User: The target is a putative DsbA family dithiol-disulfide isomerase from Betaproteobacteria.

Target sequence: MVTNLKIDVVSDIACPWCAVGIGNLMQAIDALGIREKINLEFQPFELNPSMPVGGQDAIEHLTQKYGMDEAQVKANQANIRARAKTAGYDFHPEGRKRVYNTFNCHRLLYWALLEKGSGAQHQLKHQLLKAYFEDASDMDEINTLLNAVDRAGLDRVAAREIIQSNQYVDEVKALEREYTQAGISAVPAVIFNNQSLISGAQSVESYQNAIEKILSDSAHSS

Starting nanobody, numbered sequentially along the chain: QVQLVETGGGLVQAGGSLRLSCAASGNIFGIFYMGWYRQAPGKQRELVAAIIIDDETKYADSVQGRFTISRDNAKNAVYLQMNSLTPEDTAVYFCNALWDGGSSEPQIRTYWGQGTQVTVSS

The predicted pose of the binder on its target:
């Protein structure tokens, strides 16, 4: 039987605030004691869909995209690291080295959901975020992705075949268009019961309050 | 809403010193970065000195060893001690702050002061 609450988290691996938001959301769910009543799925969004193979230097990327200088970028990375630590992610103290294309990450996340369900997808999402932000790994290197698949308890050989093929390209692009056309322009975006949207990373308390209100407002009891 | 007010600018002879002050007011508990920038006539605004989280400092090469940035957290102020001034230091000096409300990227806010003129005569 499906749970009392459906959650879709629109997010990107390249998004440090997605790691913060996801961690805080999970802490809120745990504090409410409702984890077994939740069906949580990750949905694709690309912050940088035109990022070429090899990626871009992170400081160069952020300075060009946001008009910040190197000192401002470093300060922002340190600030985000402090926030991420309270959310359960220990970002690399020197920050990420490069920004990478994340499309293959989304193909693997789609596959994980399809083949093994939302729990497996969540584990893979967690391992990809750790590889990128905690380990500052090269996300264009296929073994980085395959190691994350292994750590999530998923089939490394199947994942290699997906990455080296066209599997799930159309499916992921269709989902990205669906959420963009629904008005999602920033991540993380948390959608409850296909109806209520909360945009941006929220505190644990804010997520708790939102979930309690949604459960209280439901005309359909659990 | 954060407001930044610079003081301490003025006219000084080459070789002299000035101390700039930037006081932050308003909703200041989200400030995570403060820095000094300058803009000479016809040039782009450039970083002079900044204090990054954990008291790490950064200086432009042209001011290294001559300028010192410091912070008074109790007063929410940053200072720029400028020694051995040269005419090339003549510019409007601006205080900058970055602010985080604890949300996603769209909630990062950038604040600038009105600027204070520093003129170094030869």
């Amino acid at each position: 039987m499906v749970t009392n609450l459906k959650i879709d988290v629109v997010s990107d691996i390249a998004c440090p605030w997605c790691a913060v938001g996801i961690g805080n959301l999970m802490q809120a769910i745990d504090a409410l004691g409702i984890r077994e009543k939740i069906n949580l799925e990750f949905q694709p969004f690309e912050l940088n869909p035109s990022m070429p193979v090899g990626g871009q230097d992170a400081i160069e990327h952020l300075t060009q995209k946001y008009g910040m200088d190197e000192a401002q970028v470093k300060a922002n990375q340190a600030n985000i690291r402090a926030r991420a630590k309270t959310a359960g992610y220990d970002f690399h103290p020197e920050g990420r080295k490069r920004v990478y294309n994340t499309f293959n990450c989304h193909r693997l996340l789609y596959w994980a959901l399809l083949e093994k369900g939302s729990g497996a997808q969540h584990q893979l999402k967690h391992q990809l975020l750790k590889a990128y932000f905690e380990d500052a790994s090269d996300m264009d290197e296929i073994n980085t992705l395959l190691n994350a698949v292994d750590r999530a308890g998923l089939d490394r050989v199947a994942a290699r075949e997906i990455i080296q093929s066209n599997q799930y390209v159309d499916e992921v692009k269709a989902l990205e268009r669906e959420y963009t056309q629904a008005g999602i322009s920033a991540v993380p975006a948390v959608i409850f019961n296909n109806q209520s949207l909360i945009s941006g990373a929220q505190s644990v308390e804010s997520y708790q309050n939102a979930i309690e209100k949604i459960l209280s407002d439901s005309a359909h009891s659990s | 809403q954060v407001q930044l007010v610079e003081t301490g600018g003025g006219l000084v002879q080459a070789g002299g010193s000035l101390r700039l002050s930037c006081a932050a007011s308003g909703n200041i508990f989200g400030i995570f970065y403060m820095g000094w920038y300058r803009q000479a006539p016809g040039k782009q605004r450039e970083l002079v000195a900044a204090i990054i989280i954990d008291d790490e400092t950064k200086y432009a090469d042209s001011v290294q060893g001559r300028f010192t940035i410091s912070r008074d957290n109790a007063k929410n102020a940053v200072y720029l001690q400028m020694n051995s001034l040269t005419p090339e230091d003549t510019a409007v000096y601006f205080c900058n702050a970055l602010w985080d409300g604890g949300s996603s990227e769209p909630q990062i806010r950038t604040y600038w002061g009105q600027g204070t003129q520093v003129t170094v005569s030869s």

Reply: Every structure and change in binding described here is predicted by computation, not measured.

User: I'm deciding whether to order the Thr110→Lys candidate. Does it bind better or worse than the starting design?

Reply: Worse; predicted binding drops. Neither side chain at this CDR3 position touches the target steadily, but the pose shifts. The binder's Asn96 loses its hydrogen bond to target Gln72, and its Asp100 loses a hydrogen bond to target Asn79 and a salt bridge to Arg83. The effect seems indirect, and the starting design remains the running best.

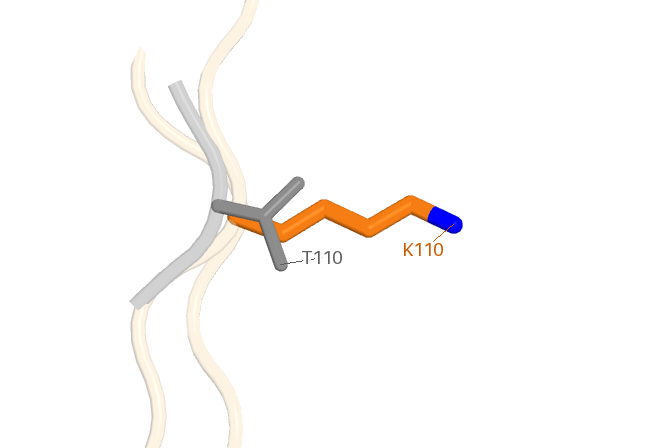
Thr110→Lys, with no target residue near enough to draw; close-ups show old side chains in gray, new ones in orange and target residues in blue. These views use one predicted model apiece and draw its polar contacts as dashes; the text goes by what most predictions agree on, which may be fewer bonds.

User: Would Tyr33→Gln with Ile53→Val hurt the binder's grip?

Reply: No, predicted binding holds steady. In CDR1, Tyr33 lies against the target's helical Ala71, Gln72 and Ala75, whereas glutamine only grazes Ala75. In CDR2, valine keeps isoleucine's contact with target Ala78 and adds Asn79. The pose shifts and several hydrogen bonds go, perhaps offset by binder Phe29 reaching target Arg83, Gln202 and Ser203. Neither edit is kept.

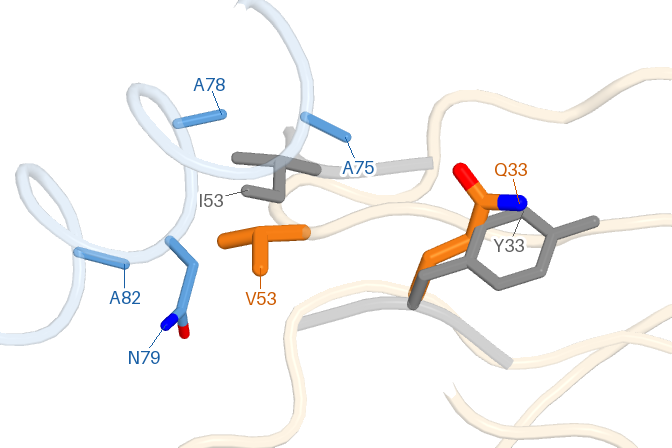
Tyr33→Gln and Ile53→Val, with target Ala75, Ala78, Asn79 and Ala82.

User: Following Ile52→Tyr, how does the binder compare with the running best?

Reply: It is predicted to bind worse. Ile52 in CDR2 rests against target Lys74 and Ala75, while tyrosine finds no lasting contact. The binder moves, and its Asp100 loses both polar links. The ring may be too bulky to sit against this helix.

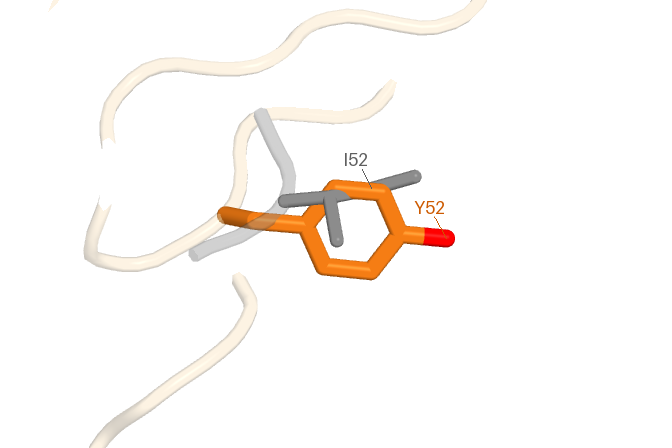
Ile52→Tyr, with no target residue near enough to draw.

User: Is a candidate with Asp100→Glu and Ser104→Glu better or worse?

Reply: Neither; it is predicted to be about the same. Both edits are in CDR3. Glu100 keeps aspartate's contact with target Trp17 and the salt bridge to Arg83, but not the hydrogen bond to Asn79. Position 104 goes from brushing target Val187 to resting on Gly200. Keeping the negative charge at 100 may explain the tolerance. The running best stands.

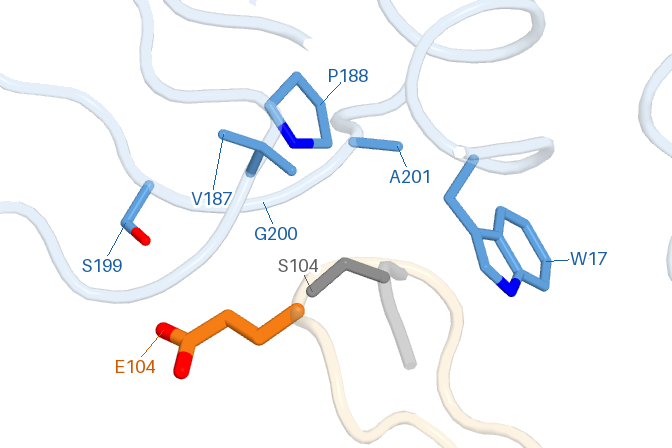
Ser104→Glu, with target Trp17, Val187, Pro188 and Ser199 to Ala201.

User: Would Leu98→Phe with Ser103→Pro weaken the grip?

Reply: Yes, predicted binding falls sharply. In the running best's CDR3, Leu98 leans on target Gln72, and Ser103 lightly touches Trp17 and Ala201. The candidate has no reliable placement, so its contacts are unknown. The larger ring could crowd the helix, or proline could distort the loop, but neither edit can be blamed alone.

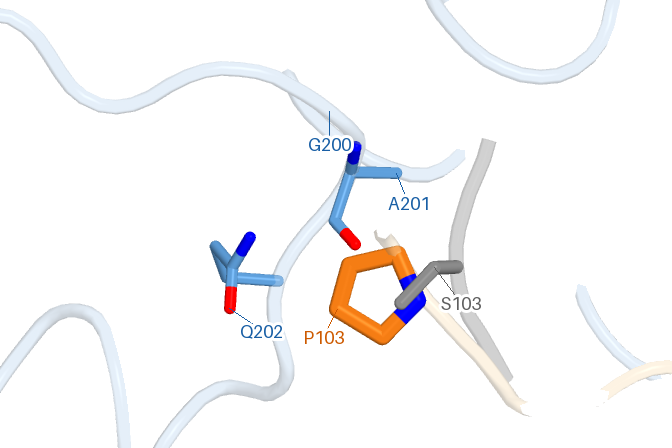
Ser103→Pro, with target Gly200, Ala201 and Gln202.

User: How does the binder compare after Ile52→Glu and Asp100→Gln?

Reply: It is predicted to bind far worse, with no trustworthy pose. One edit puts a charge where isoleucine makes nonpolar contact with target Lys74 and Ala75. The other removes the charge that pairs with target Arg83. Either or both could be responsible.

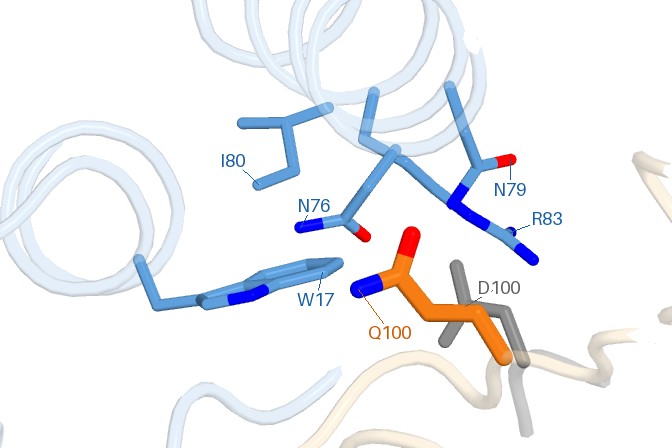
Asp100→Gln, with target Trp17, Asn76, Asn79, Ile80 and Arg83.

User: If I order Gly102→Asn, should I expect better or worse binding?

Reply: Neither; the prediction is about level. Gly102 in CDR3 only skims target Trp17, Arg83 and Ala201. Asparagine settles against Trp17, Gly200 and Ala201, and both its backbone and side chain hydrogen-bond to Ala201's backbone. Meanwhile, binder Asp100 trades its Arg83 salt bridge for a hydrogen bond to Trp17. The gains and losses may cancel, and the edit is not kept.

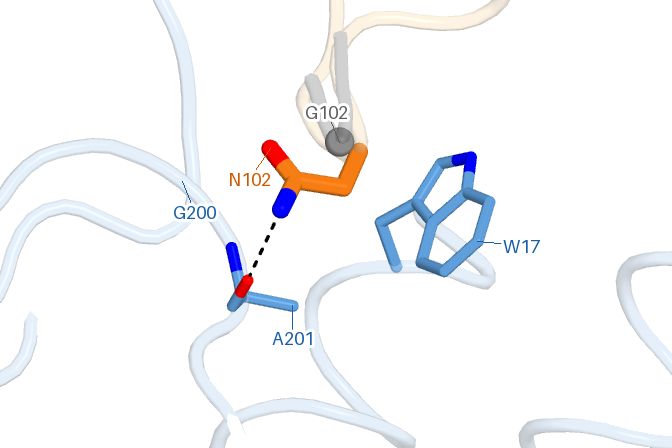
Gly102→Asn, with target Trp17, Gly200 and Ala201.

User: Would Asp100→Asn hurt the grip?

Reply: Yes, it is predicted to weaken binding, and the pose is uncertain. Asparagine is nearly aspartate's shape and can still form hydrogen bonds, but cannot make the salt bridge to target Arg83. That suggests the charge matters in this design.

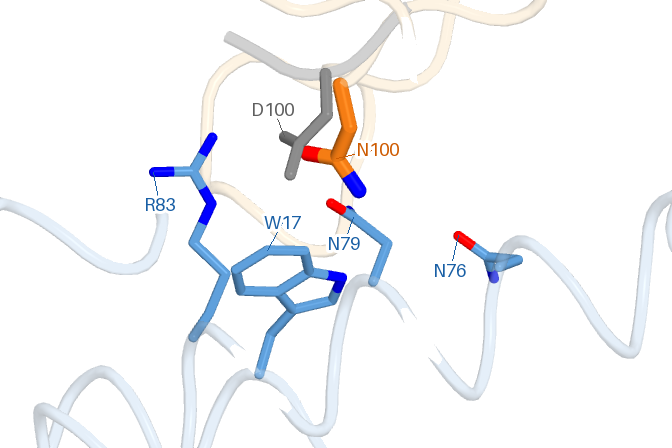
Asp100→Asn, with target Trp17, Asn76, Asn79 and Arg83.

User: Following Tyr33→His, how does the binder compare?

Reply: It is predicted to bind comparably. The smaller, more polar ring keeps none of tyrosine's steady contacts with target Ala71, Gln72 and Ala75. As in the Gln33 candidate, the pose shifts and hydrogen bonds to target Asp69, Gln72 and Asn79 disappear. Binder Phe29 again may compensate, here by meeting target Trp17 and Arg83. Tyrosine stays.

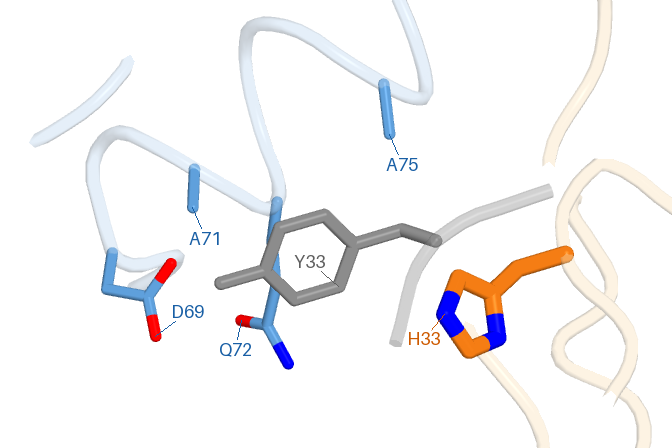
Tyr33→His, with target Asp69, Ala71, Gln72 and Ala75.

User: Does the Asp100→Tyr candidate bind better or worse than the running best?

Reply: Much worse, by prediction, and it cannot be placed with confidence. Aspartate fits among target Trp17, Asn79 and Arg83. Tyrosine removes its charge and adds considerable bulk, which may be why it fares worse than asparagine.

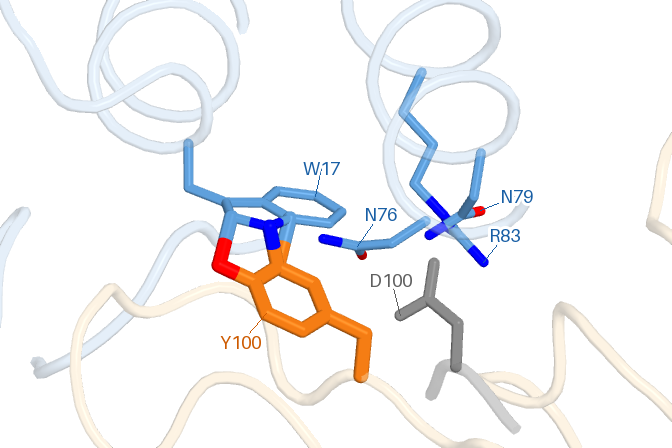
Asp100→Tyr, with target Trp17, Asn76, Asn79 and Arg83.

User: Would Ile52→Val loosen the binder's hold?

Reply: Yes, predicted binding weakens, and no dependable pose emerges. Valine is one carbon shorter and may not reach target Lys74 and Ala75 as well. Since tyrosine also does worse, this spot seems to need a close fit in size as well as nonpolar character.

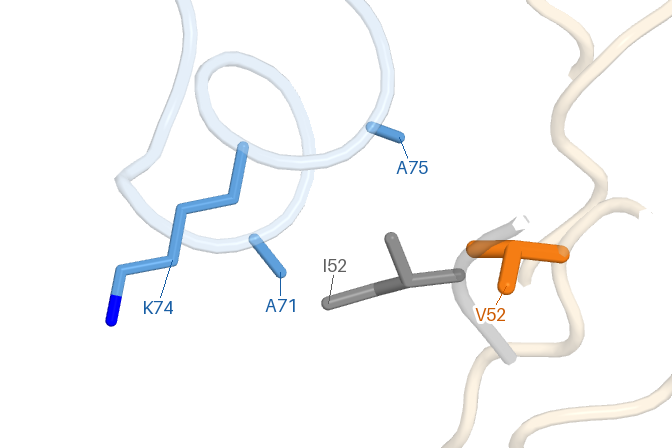
Ile52→Val, with target Ala71, Lys74 and Ala75.

User: After Gly102→Phe, how does the binder compare?

Reply: It is predicted to bind better, and becomes the running best. Where glycine hardly makes contact, phenylalanine lies against target Trp17 and Arg83, and its backbone hydrogen-bonds to that of Ala201. Asparagine makes that backbone bond too without a gain, so the ring probably supplies the benefit: a flat, nonpolar face suits both tryptophan and arginine. Binder Asp100 now lacks its salt bridge but still touches Trp17 and hydrogen-bonds to Asn79.

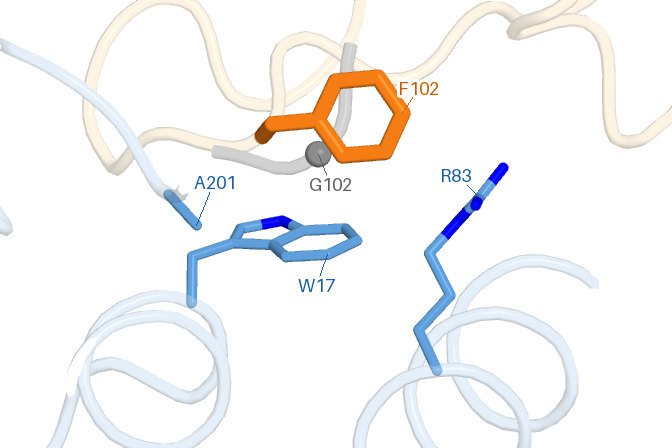
Gly102→Phe, with target Trp17, Arg83 and Ala201.

User: With Phe102 carried forward, is adding Asp100→Asn and Gln107→Pro better or worse?

Reply: Worse; predicted binding drops. Asn100 still touches target Trp17 but loses the hydrogen bond to Asn79. Position 107 in CDR3 moves from target Trp17 to Tyr66, and binder Phe102 gains contact with target Ala201. The earlier Asp100→Asn result makes that edit the likelier cause, though this pair does not separate them. Neither is kept.

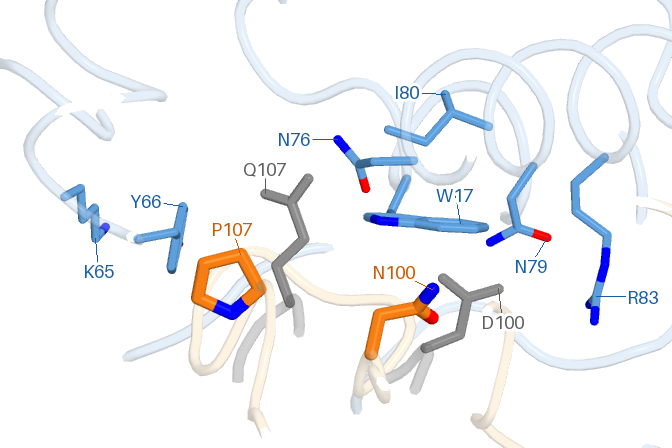
Asp100→Asn and Gln107→Pro, with target Trp17, Lys65, Tyr66, Asn76, Asn79, Ile80 and Arg83.

User: Would Glu105→His hurt the grip?

Reply: Yes, binding is expected to weaken. Glu105 in CDR3 rests on Ala186 in a target loop, and histidine makes no steady contact. Binder Ile52 also loses touch with target Lys74. Glutamate has no salt bridge here, so its reach or its influence on loop shape may be what counts.

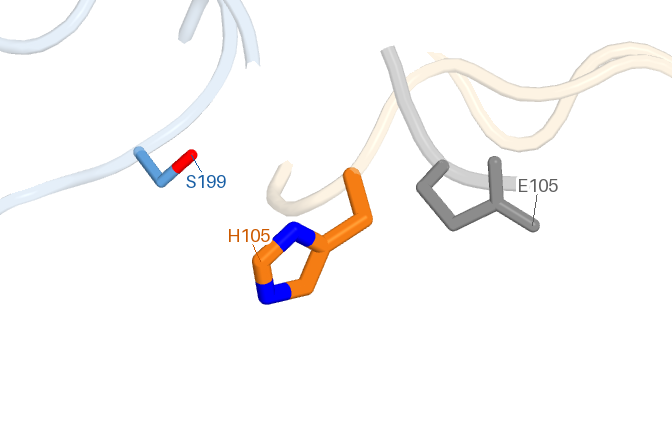
Glu105→His, with target Ser199.

User: Following Asp100→Asn and Ser103→Tyr, how does the binder compare?

Reply: It is predicted to bind comparably, in a shifted pose. Asn100 only brushes target Trp17 and no longer bonds to Asn79. Unlike the lightly touching serine, Tyr103 lies against target Trp17, Arg83 and Ala201 and makes the backbone bond to Ala201, while binder Phe102 loses those roles. One ring seems to replace the other. Binder Glu105 also reaches target Cys15, Pro16 and Trp17, which may help offset the loss of aspartate. The running best is unchanged.

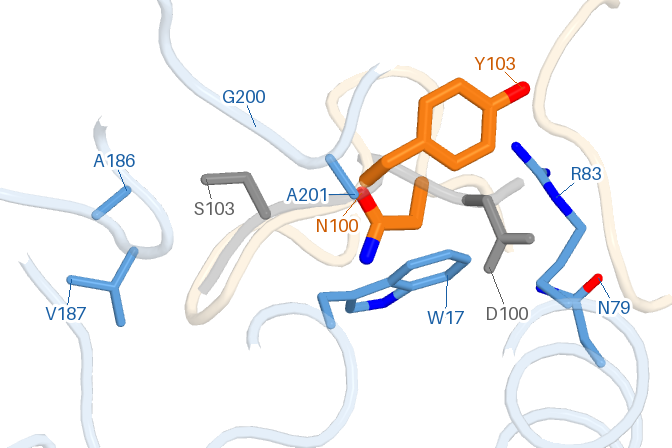
Asp100→Asn and Ser103→Tyr, with target Trp17, Asn79, Arg83, Ala186, Val187, Gly200 and Ala201.

User: I'm considering Tyr33→Phe with Gln107→Pro. Is that better or worse than the running best?

Reply: Better; predicted binding improves, and both edits are kept. Phe33 retains tyrosine's contacts with target Ala71, Gln72 and Ala75, so the hydroxyl appears dispensable. Pro107 again leaves target Trp17 for Tyr66, and binder Ser103 gains a hydrogen bond to target Val187's backbone. Proline suits an aromatic neighbor and may steady the loop, but neither edit is tested alone, so the gain belongs to the pair.

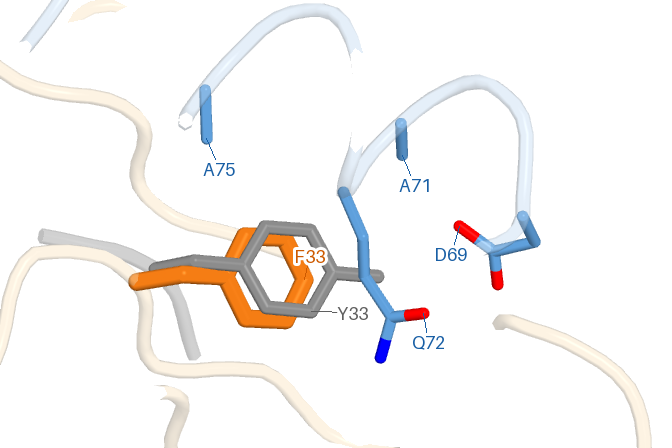
Tyr33→Phe, with target Asp69, Ala71, Gln72 and Ala75.

User: Which design is best overall, and what does this target want from a binder?

Reply: The best combines Tyr33→Phe, Gly102→Phe and Gln107→Pro. It is predicted to bind far better than the start, with a confidently modelled interface.

Final sequence: QVQLVETGGGLVQAGGSLRLSCAASGNIFGIFFMGWYRQAPGKQRELVAAIIIDDETKYADSVQGRFTISRDNAKNAVYLQMNSLTPEDTAVYFCNALWDGFSSEPPIRTYWGQGTQVTVSS

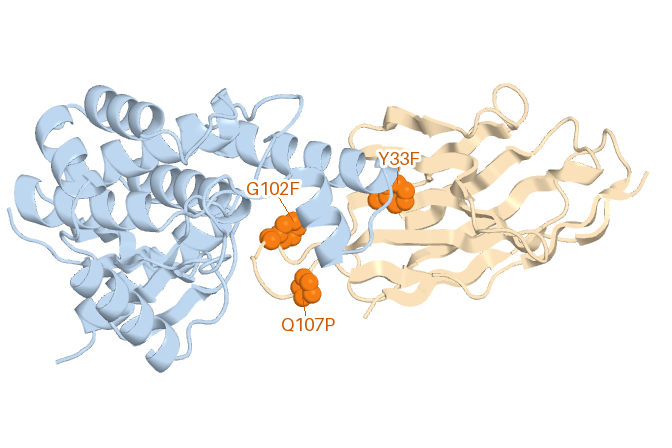
The final complex, with the target pale blue, the binder pale orange and the side chains that differ from the start as orange spheres.

The predictions favor nonpolar side chains along the target helix from Ala71 to Asn79, supplied by the binder's Phe32, Phe33, Ile52, Ile53 and Leu98. Position 52 prefers isoleucine over valine or tyrosine, while 33 tolerates polar replacements with a shift in pose. Around this patch, binder Tyr37 hydrogen-bonds to target Asp69 and Gln72, Asn96 bonds to Gln72, and Glu56 forms a salt bridge with Lys74.

In CDR3, they favor one aromatic ring against target Trp17 and Arg83, as Phe102 provides, alongside its backbone bond to Ala201. Position 100 does best with an acidic side chain, although in the final design Asp100 hydrogen-bonds to Trp17 and has no salt bridge. Binder Ser103 and Ser104 hold target Val187's backbone, Glu105 rests on Ala186, and Pro107 and Ile108 meet Tyr66.

The predictions argue against tyrosine at 100, asparagine there without a compensating edit, histidine at 105 and lysine at 110. They also disfavor the pairs Leu98→Phe with Ser103→Pro and Ile52→Glu with Asp100→Gln.